# A minibinder for a Thalassolituus C39 peptidase domain protein

A tryptophan, with its broad indole ring, was the most distinctive residue of the site, set in a helix among leucines and a phenylalanine. The target was a cysteine peptidase family C39 domain-containing protein from Thalassolituus, and the binder was a 63-residue miniprotein. All structures were predicted, and every verdict on binding was computed from them rather than measured.

Target sequence: MKWIYSLLLVVSMTVMTASADNAELESSGCAHMLATLLNERVGQTLTEADAFWLLLLNGDVQKIAESNGFSLMDIRLAAKAVGVEARAYRSDDLLLDLAERTRVQNDGPYLLLQDRTDGADRFMLYDGEEEGYVWLRDPFAGKVRVPASEFNGLFVPYVVIIEEQSPGFSGL

Starting binder: MASELTLKEIAKLIAKVKELFSKNEDYTFDEEVEVAENVIKLADDSPEDYTFYLEDGTLKVEK

The binder presented two helices. From the first, Leu7, Ala11 and Ile14 met a nonpolar patch that included target Phe52, Val61 and Ile64. From the second, Phe29, Val33, Ala36 and Glu37 gathered around that tryptophan, target Trp53. Each mutant was compared with the parent sequence, meaning the best design up to that point. All mutations were in the binder.

## Lys8Ile + Lys18Met

With Lys8Ile + Lys18Met, predicted binding went down sharply, and no reliable complex emerged. Binder Lys8 had lain against target Ala65 and Asn68, while Lys18 had hydrogen-bonded to the backbone of target Leu56, Leu57 and Gly59. Methionine has similar reach but no amino group to donate those bonds, a plausible cost, although Lys8Ile may have contributed.

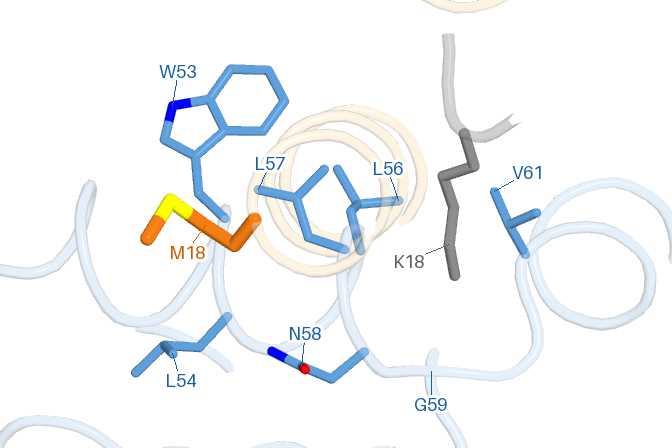
Lys18Met overlaid on the earlier pose near target Leu56, Leu57 and Gly59, with the old side chain gray, the new one orange and target residues blue. Only one of the repeated predictions is pictured each time, with dashes for its possible hydrogen bonds; the text counts only contacts that most of the models share.

## Leu7Gly + Ile10Phe + Val61Leu

Leu7Gly + Ile10Phe + Val61Leu left a much weaker predicted binder, with no dependable pose. Binder Leu7 had nestled among target Phe52, Ile64, Gly69 and Phe70, and Ile10 had also touched Phe52. Glycine probably emptied that niche and loosened the helix, while phenylalanine added bulk beside it. Binder Val61, on a strand, had made no lasting contact.

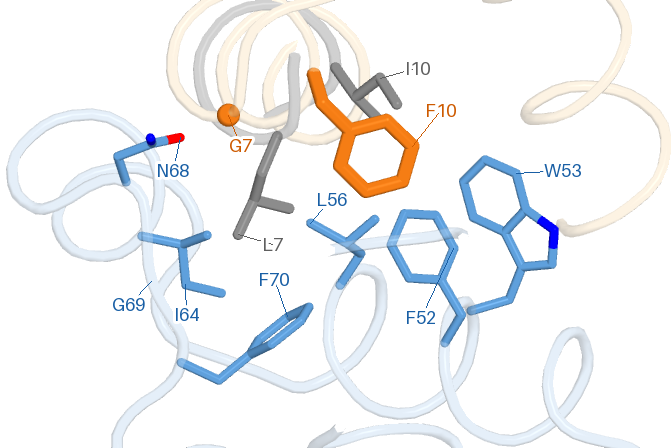
Leu7Gly + Ile10Phe overlaid on the earlier pose near target Phe52, Ile64 and Phe70.

## Ile14Met + Phe21Leu

Relative to the parent sequence, Ile14Met + Phe21Leu seemed to strongly favor complex formation in the prediction. Binder Ile14 had touched target Trp53 and Val61, whereas Met14 lay against Leu56, Leu57 and Val61. Its flexible, unbranched chain may have fitted these aliphatic residues better. Position 21 only grazed target Leu57 before and after, but the binder shifted and its Glu32 also reached that leucine. Both mutations were carried forward.

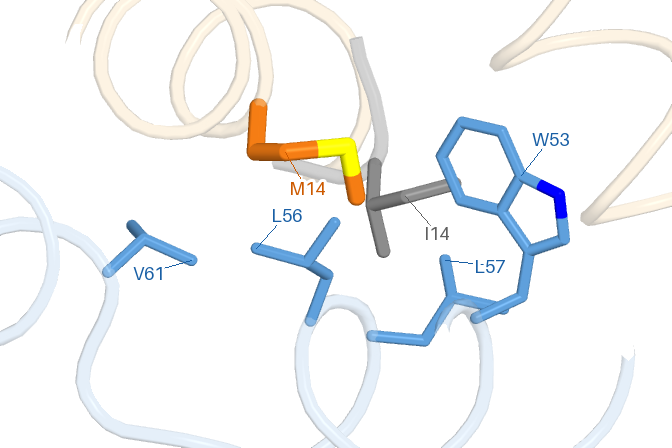
Ile14Met among target Trp53, Leu56, Leu57 and Val61.

## Ala11Arg + Glu34Gly

Ala11Arg + Glu34Gly was modeled next and appeared to impair binding severely, leaving the placement uncertain. The methyl group of binder Ala11 had sat against target Ile64 and Ala65, probably leaving little room for a long, charged arginine. Binder Glu34 had no regular partner, but glycine could have destabilized its helix.

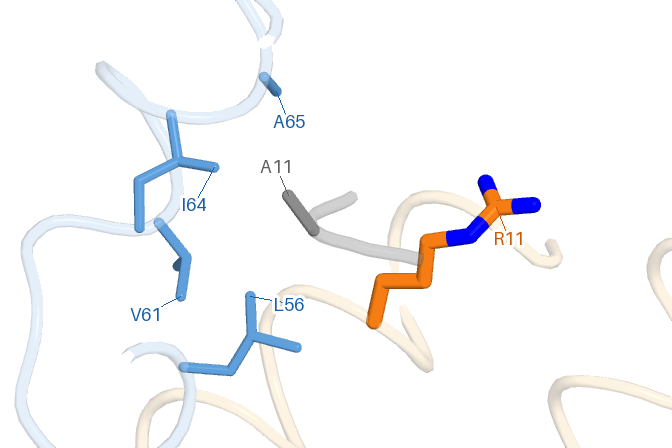
Ala11Arg overlaid on the earlier pose near target Val61, Ile64 and Ala65.

## Glu31Gln + Val33Asp

Checked in silico, Glu31Gln + Val33Asp looked like a major downgrade and gave no convincing complex. Binder Val33 had rested on target Trp53, while Glu31 lacked a stable contact. Aspartate was the likelier culprit, since covering a carboxylate with a nonpolar ring strips away its water with little compensation.

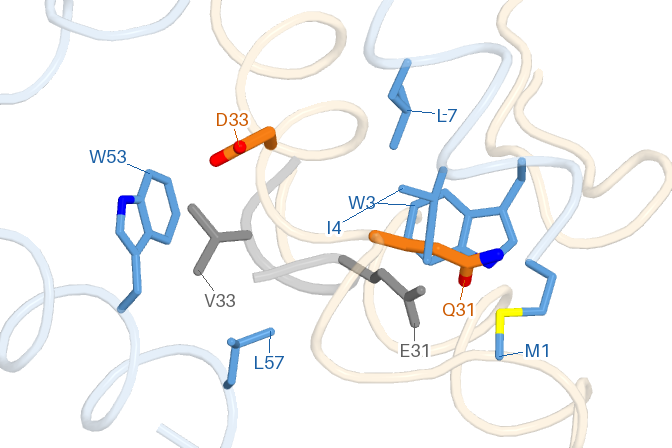
Val33Asp + Glu31Gln overlaid on the earlier pose, with target Trp3, Trp53 and Leu57.

## Ala11Leu + Phe29Asn

Relative to the parent sequence, Ala11Leu + Phe29Asn was expected to bind far worse, and its pose was unresolved. Binder Phe29 had spread across target Asp50, Trp53, Leu54, Leu57 and Leu172, a largely nonpolar surface that a small amide would cover poorly. Leucine may also have crowded target Ile64 and Ala65, where Ala11 had fitted.

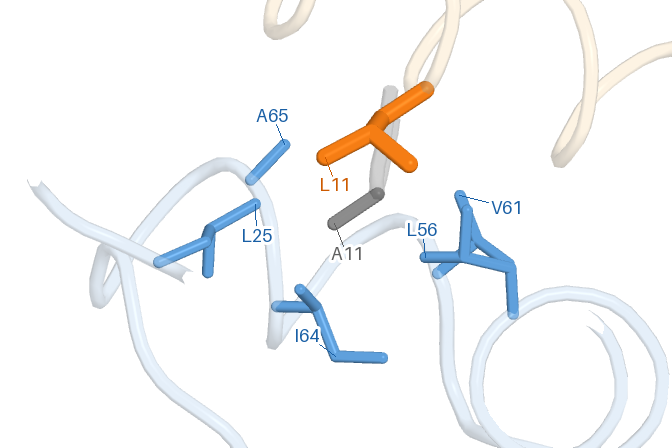
Ala11Leu near target Val61, Ile64 and Ala65.

## Glu31Trp + Glu37Phe

For Glu31Trp + Glu37Phe, computed binding dropped steeply, without a trustworthy pose. In the parent sequence, binder Glu37 had lain against target Trp53 and Glu31 had no consistent partner. An aromatic neighbor for tryptophan can be favorable, but a rigid ring may not have fitted the space that glutamate occupied.

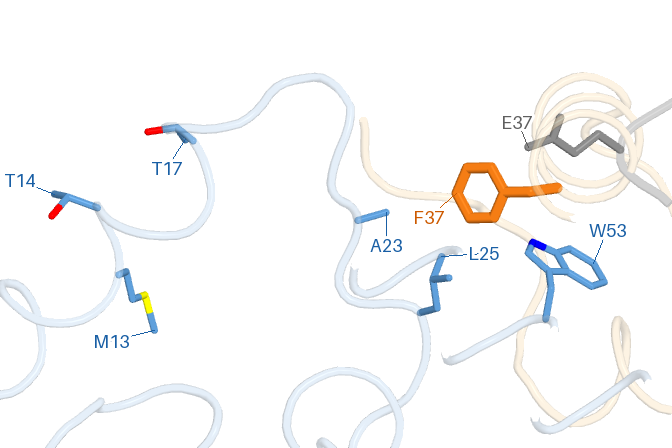
Glu37Phe with target Ala23, Leu25 and Trp53.

## Ala11Met + Phe29Trp + Glu34Leu

Ala11Met + Phe29Trp + Glu34Leu made the modeled binder far weaker, with no clear docking arrangement. Methionine again enlarged the binder residue facing target Ile64 and Ala65. Tryptophan kept position 29 aromatic but may have overfilled the space beside target Trp53 and Leu54. Binder Glu34 had been outside the stable contacts, and the three effects could not be separated.

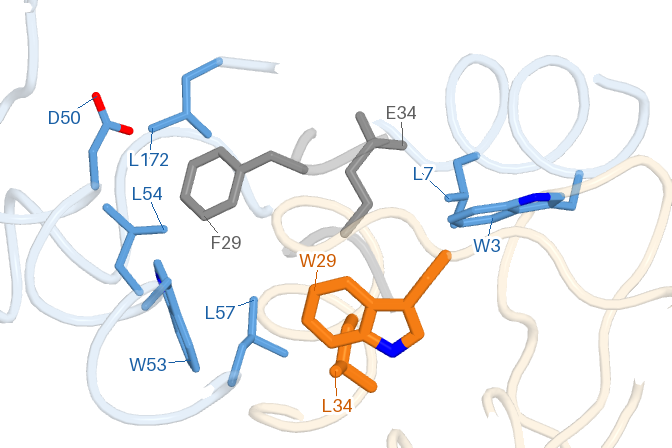
Phe29Trp + Glu34Leu overlaid on the earlier pose, with target Trp53, Leu54 and Leu57.

## Tyr27Phe + Lys41Leu

Against the parent sequence, Tyr27Phe + Lys41Leu seemed to leave predicted complex formation essentially unaffected. Binder loop position 27 had no persistent contact with or without its hydroxyl. The pose moved and Leu41 reached target Thr14, which Lys41 had not, but the added contact brought no net benefit. The parent sequence was retained.

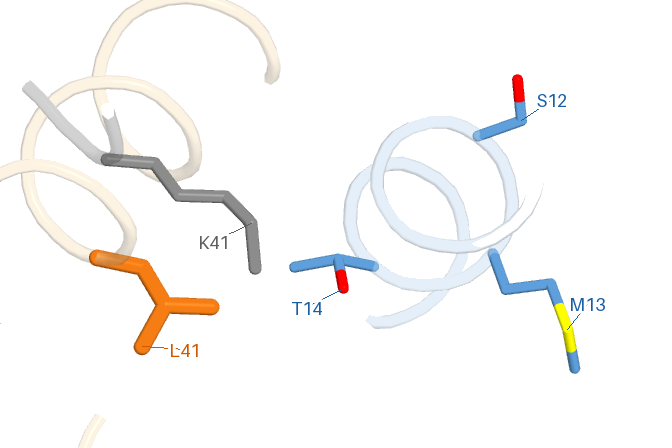
Lys41Leu beside target Ser12, Met13 and Thr14.

## Lys18Ile + Glu31Ser + Val33Leu

In the model, Lys18Ile + Glu31Ser + Val33Leu appeared to impair binding greatly, and the binder could not be placed reliably. Isoleucine could not reproduce the hydrogen bonds from binder Lys18 to the backbone of target Leu56, Leu57 and Gly59. Leucine also lengthened the side chain facing target Trp53, and serine at the noncontacting position 31 may have weakened the helix.

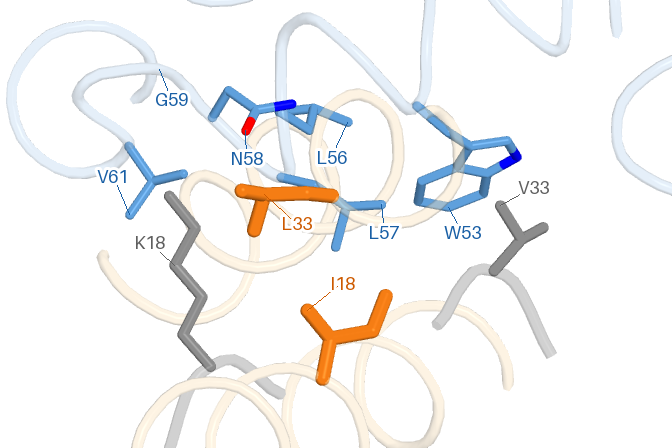
Lys18Ile + Val33Leu overlaid on the earlier pose near target Trp53, Leu57 and Gly59.

## Glu32Leu + Lys41Phe

On computation, Glu32Leu + Lys41Phe looked like a large step down, yielding no credible pose. Binder Glu32 had leaned on target Leu57, and Lys41 had no fixed partner. Leucine against leucine would ordinarily be reasonable, so the old contacts did not explain this loss.

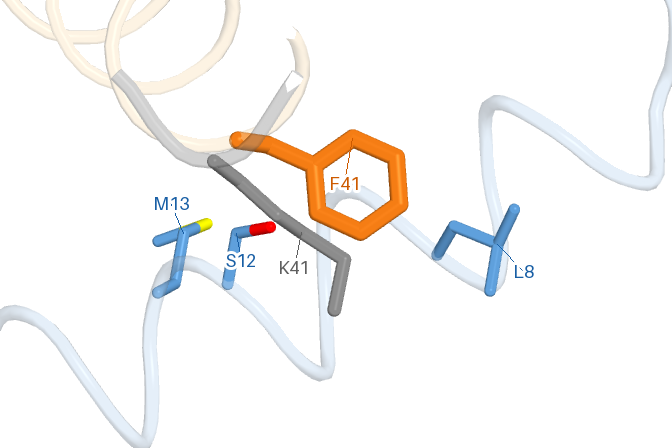
Lys41Phe near target Leu8, Ser12 and Met13.

## Ser3Asn + Gly57Leu

Ser3Asn + Gly57Leu was predicted to bind about as well as the parent sequence. Binder Ser3 had brushed target Asn22, but in the shifted pose neither Asn3 nor the binder's new Leu57 held a contact. Both loop positions seemed peripheral, and neither mutation was kept.

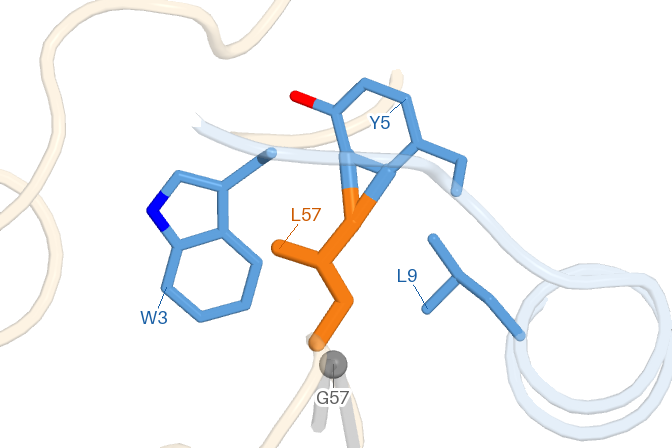
Gly57Leu, with the old binder overlaid on the new pose, near target Trp3, Tyr5 and Leu9.

## Leu7Tyr + Asn38Trp

With Leu7Tyr + Asn38Trp, modeled binding fell a long way and the pose became doubtful. The niche that target Phe52, Ile64, Gly69 and Phe70 formed around binder Leu7 may have been too tight for tyrosine. Together with the glycine mutant, this suggested a preference for a medium-sized aliphatic residue. However, tryptophan at the previously noncontacting position 38 could also have interfered.

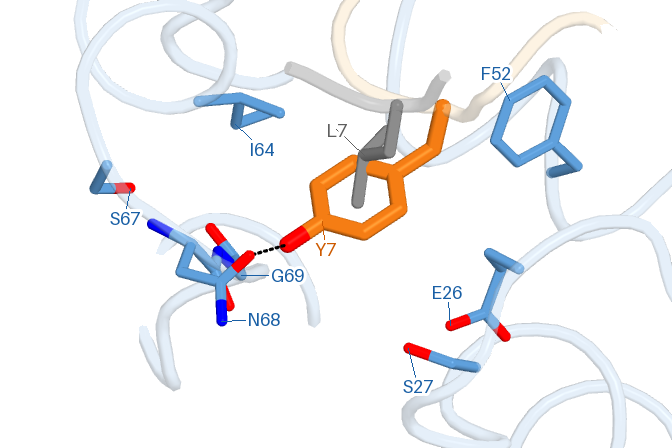
Leu7Tyr with target Phe52, Ile64 and Gly69.

## Lys12Met + Leu21Phe

Lys12Met + Leu21Phe left a much poorer binder in the prediction. Before and after, binder positions 12 and 21 only skimmed target Ala65 and Leu57, respectively. The pose shifted, bringing binder Ile10 onto target Leu25 and binder Asn38 onto target Val11, but Lys8 lost its hydrogen bond to the backbone of target Ala65. Since this mutant restored the original Phe21, it hinted that Leu21 had helped earlier, though Lys12Met clouded that inference.

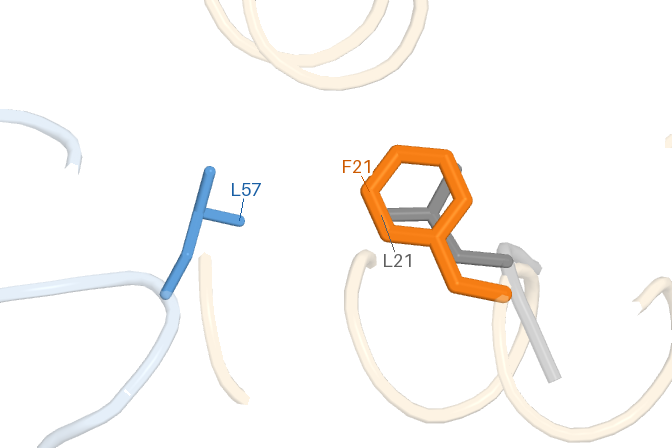
Leu21Phe beside target Leu57.

## Met1Phe + Ala2Lys + Glu37Gln

Compared with the parent sequence, Met1Phe + Ala2Lys + Glu37Gln seemed to favor formation of the modeled complex. Binder Met1 and Ala2 had lacked lasting contacts in that parent. After a change in pose, Phe1 lay on target Trp53 and Lys2 just reached target Ala20. Gln37 preserved glutamate's contact with Trp53, with similar shape but no charge. Ring packing and a neutral neighbor could both have suited the indole, and all three mutations were carried forward.

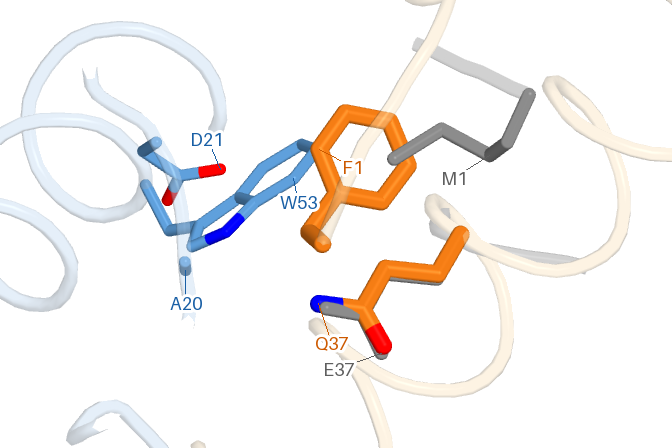
Met1Phe + Glu37Gln, with the old binder overlaid on the new pose, near target Ala20, Asp21 and Trp53.

## Glu25Pro + Asp26Gly

Modeling Glu25Pro + Asp26Gly indicated enhanced binding to the target. Neither binder loop position had a stable contact before or after, so the effect was presumably indirect. Proline and glycine often suit tight turns and may have adjusted how the helices sat. In the new pose, binder Ile10 met target Leu25, while Lys8 stopped packing against target Asn68. This mutant became the parent sequence.

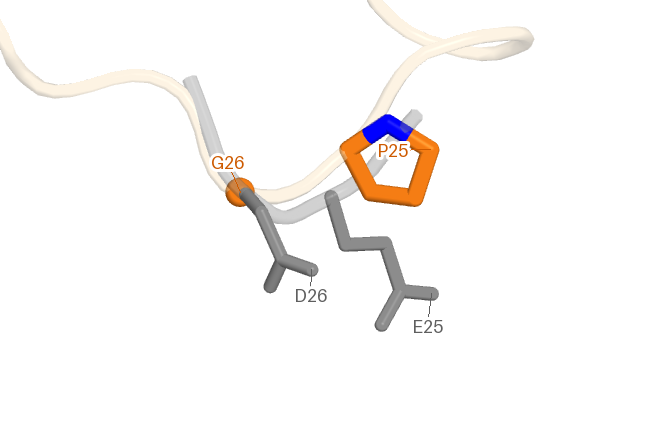
Asp26Gly + Glu25Pro, with the old binder overlaid on the new pose and no target residue close enough to draw.

## Phe1His + Lys8Ser + Ala11Ile

In silico, Phe1His + Lys8Ser + Ala11Ile looked like a severe downgrade, with no well-defined complex. Histidine offered a more polar ring where binder Phe1 had covered target Leu25 and Trp53. Serine was probably too short to replace the hydrogen bond from Lys8 to the backbone of target Ala65. Isoleucine added bulk against target Ile64 and Ala65, like the other replacements for Ala11.

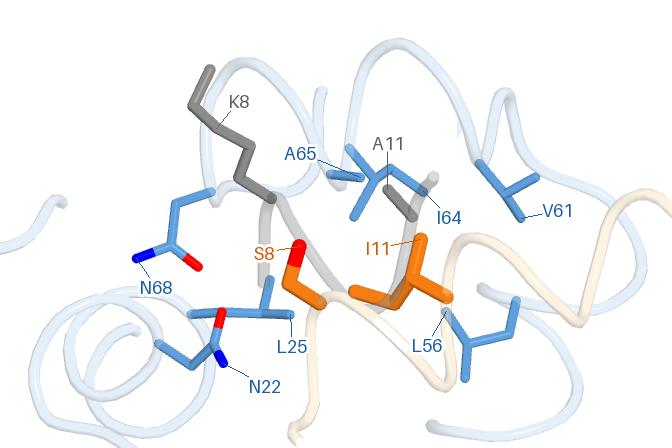
Ala11Ile + Lys8Ser near target Ile64, Ala65 and Asn68.

## Lys18Asn + Val33Tyr

Relative to the parent sequence, Lys18Asn + Val33Tyr was predicted to bind much worse, and no pose could be trusted. Asparagine can donate hydrogen bonds, but it likely lacked the reach of binder Lys18 toward the backbone of target Leu56, Leu57 and Gly59. Tyrosine may also have crowded target Trp53, where the compact Val33 had sat.

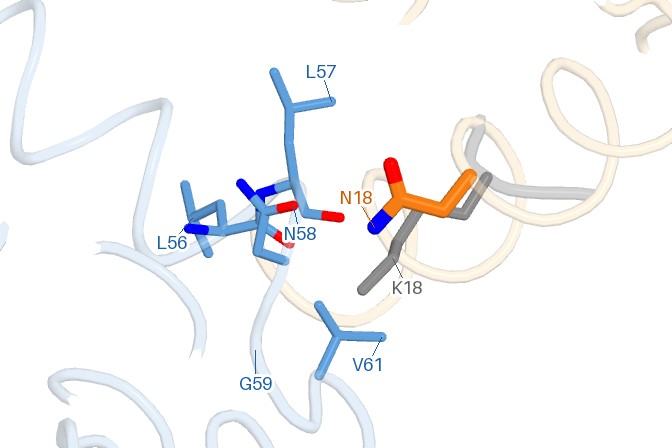
Lys18Asn overlaid on the earlier pose near target Leu56, Leu57 and Gly59.

## Glu34Gln + Asn38Asp

With Glu34Gln + Asn38Asp, computed binding stayed put. The pair moved a negative charge along the binder's second helix, between positions that had no enduring target contact in either design. The parent sequence was kept.

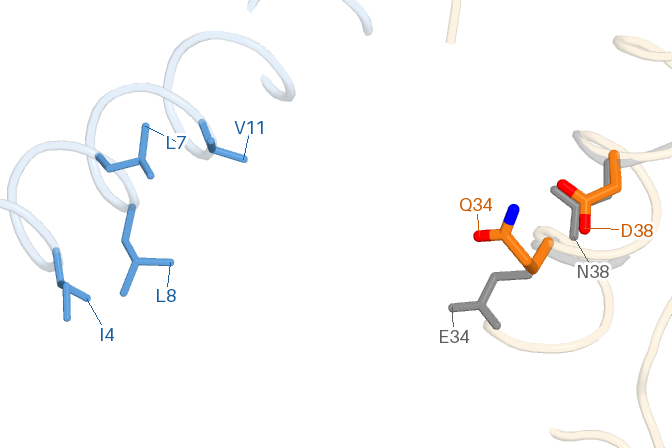
Asn38Asp + Glu34Gln with target Ile4, Leu7, Leu8 and Val11.

## The resulting design

The best design combined Met1Phe + Ala2Lys + Ile14Met + Phe21Leu + Glu25Pro + Asp26Gly + Glu37Gln. Its interface was confidently modeled, and it was predicted to bind far better than the starting binder.

Final binder: FKSELTLKEIAKLMAKVKELLSKNPGYTFDEEVEVAQNVIKLADDSPEDYTFYLEDGTLKVEK

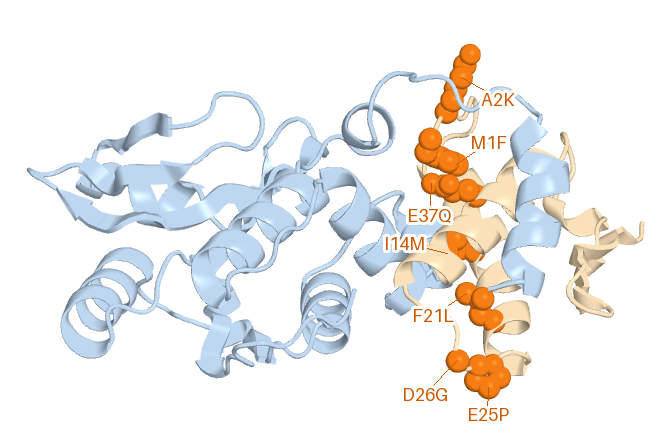
The final complex, with the target pale blue, the binder pale orange and side chains that differ from the start as orange spheres.

## What the target wanted from a binder

The predictions favored surrounding target Trp53 with closely fitted, uncharged side chains: binder Phe1, Phe29, Val33, Ala36, Gln37 and Ile40. On the first helix, they favored a medium aliphatic residue at position 7, alanine at 11 against target Ile64 and Ala65, and flexible methionine at 14 against target Leu56, Leu57 and Val61. Long hydrogen-bond donors, binder Lys8 and Lys18, tied that helix to the target backbone. Leucine at binder position 21 and a proline-glycine loop accompanied predicted gains despite little direct contact.

The predictions argued against enlarging binder Ala11, replacing either of those lysines, changing the size of Leu7 or Phe29, putting charge or bulk at position 33, or placing a ring at 37. Because every mutant carried several mutations, these preferences remained inferences, best supported at positions 11, 18 and 33, where varied replacements repeatedly accompanied large predicted losses.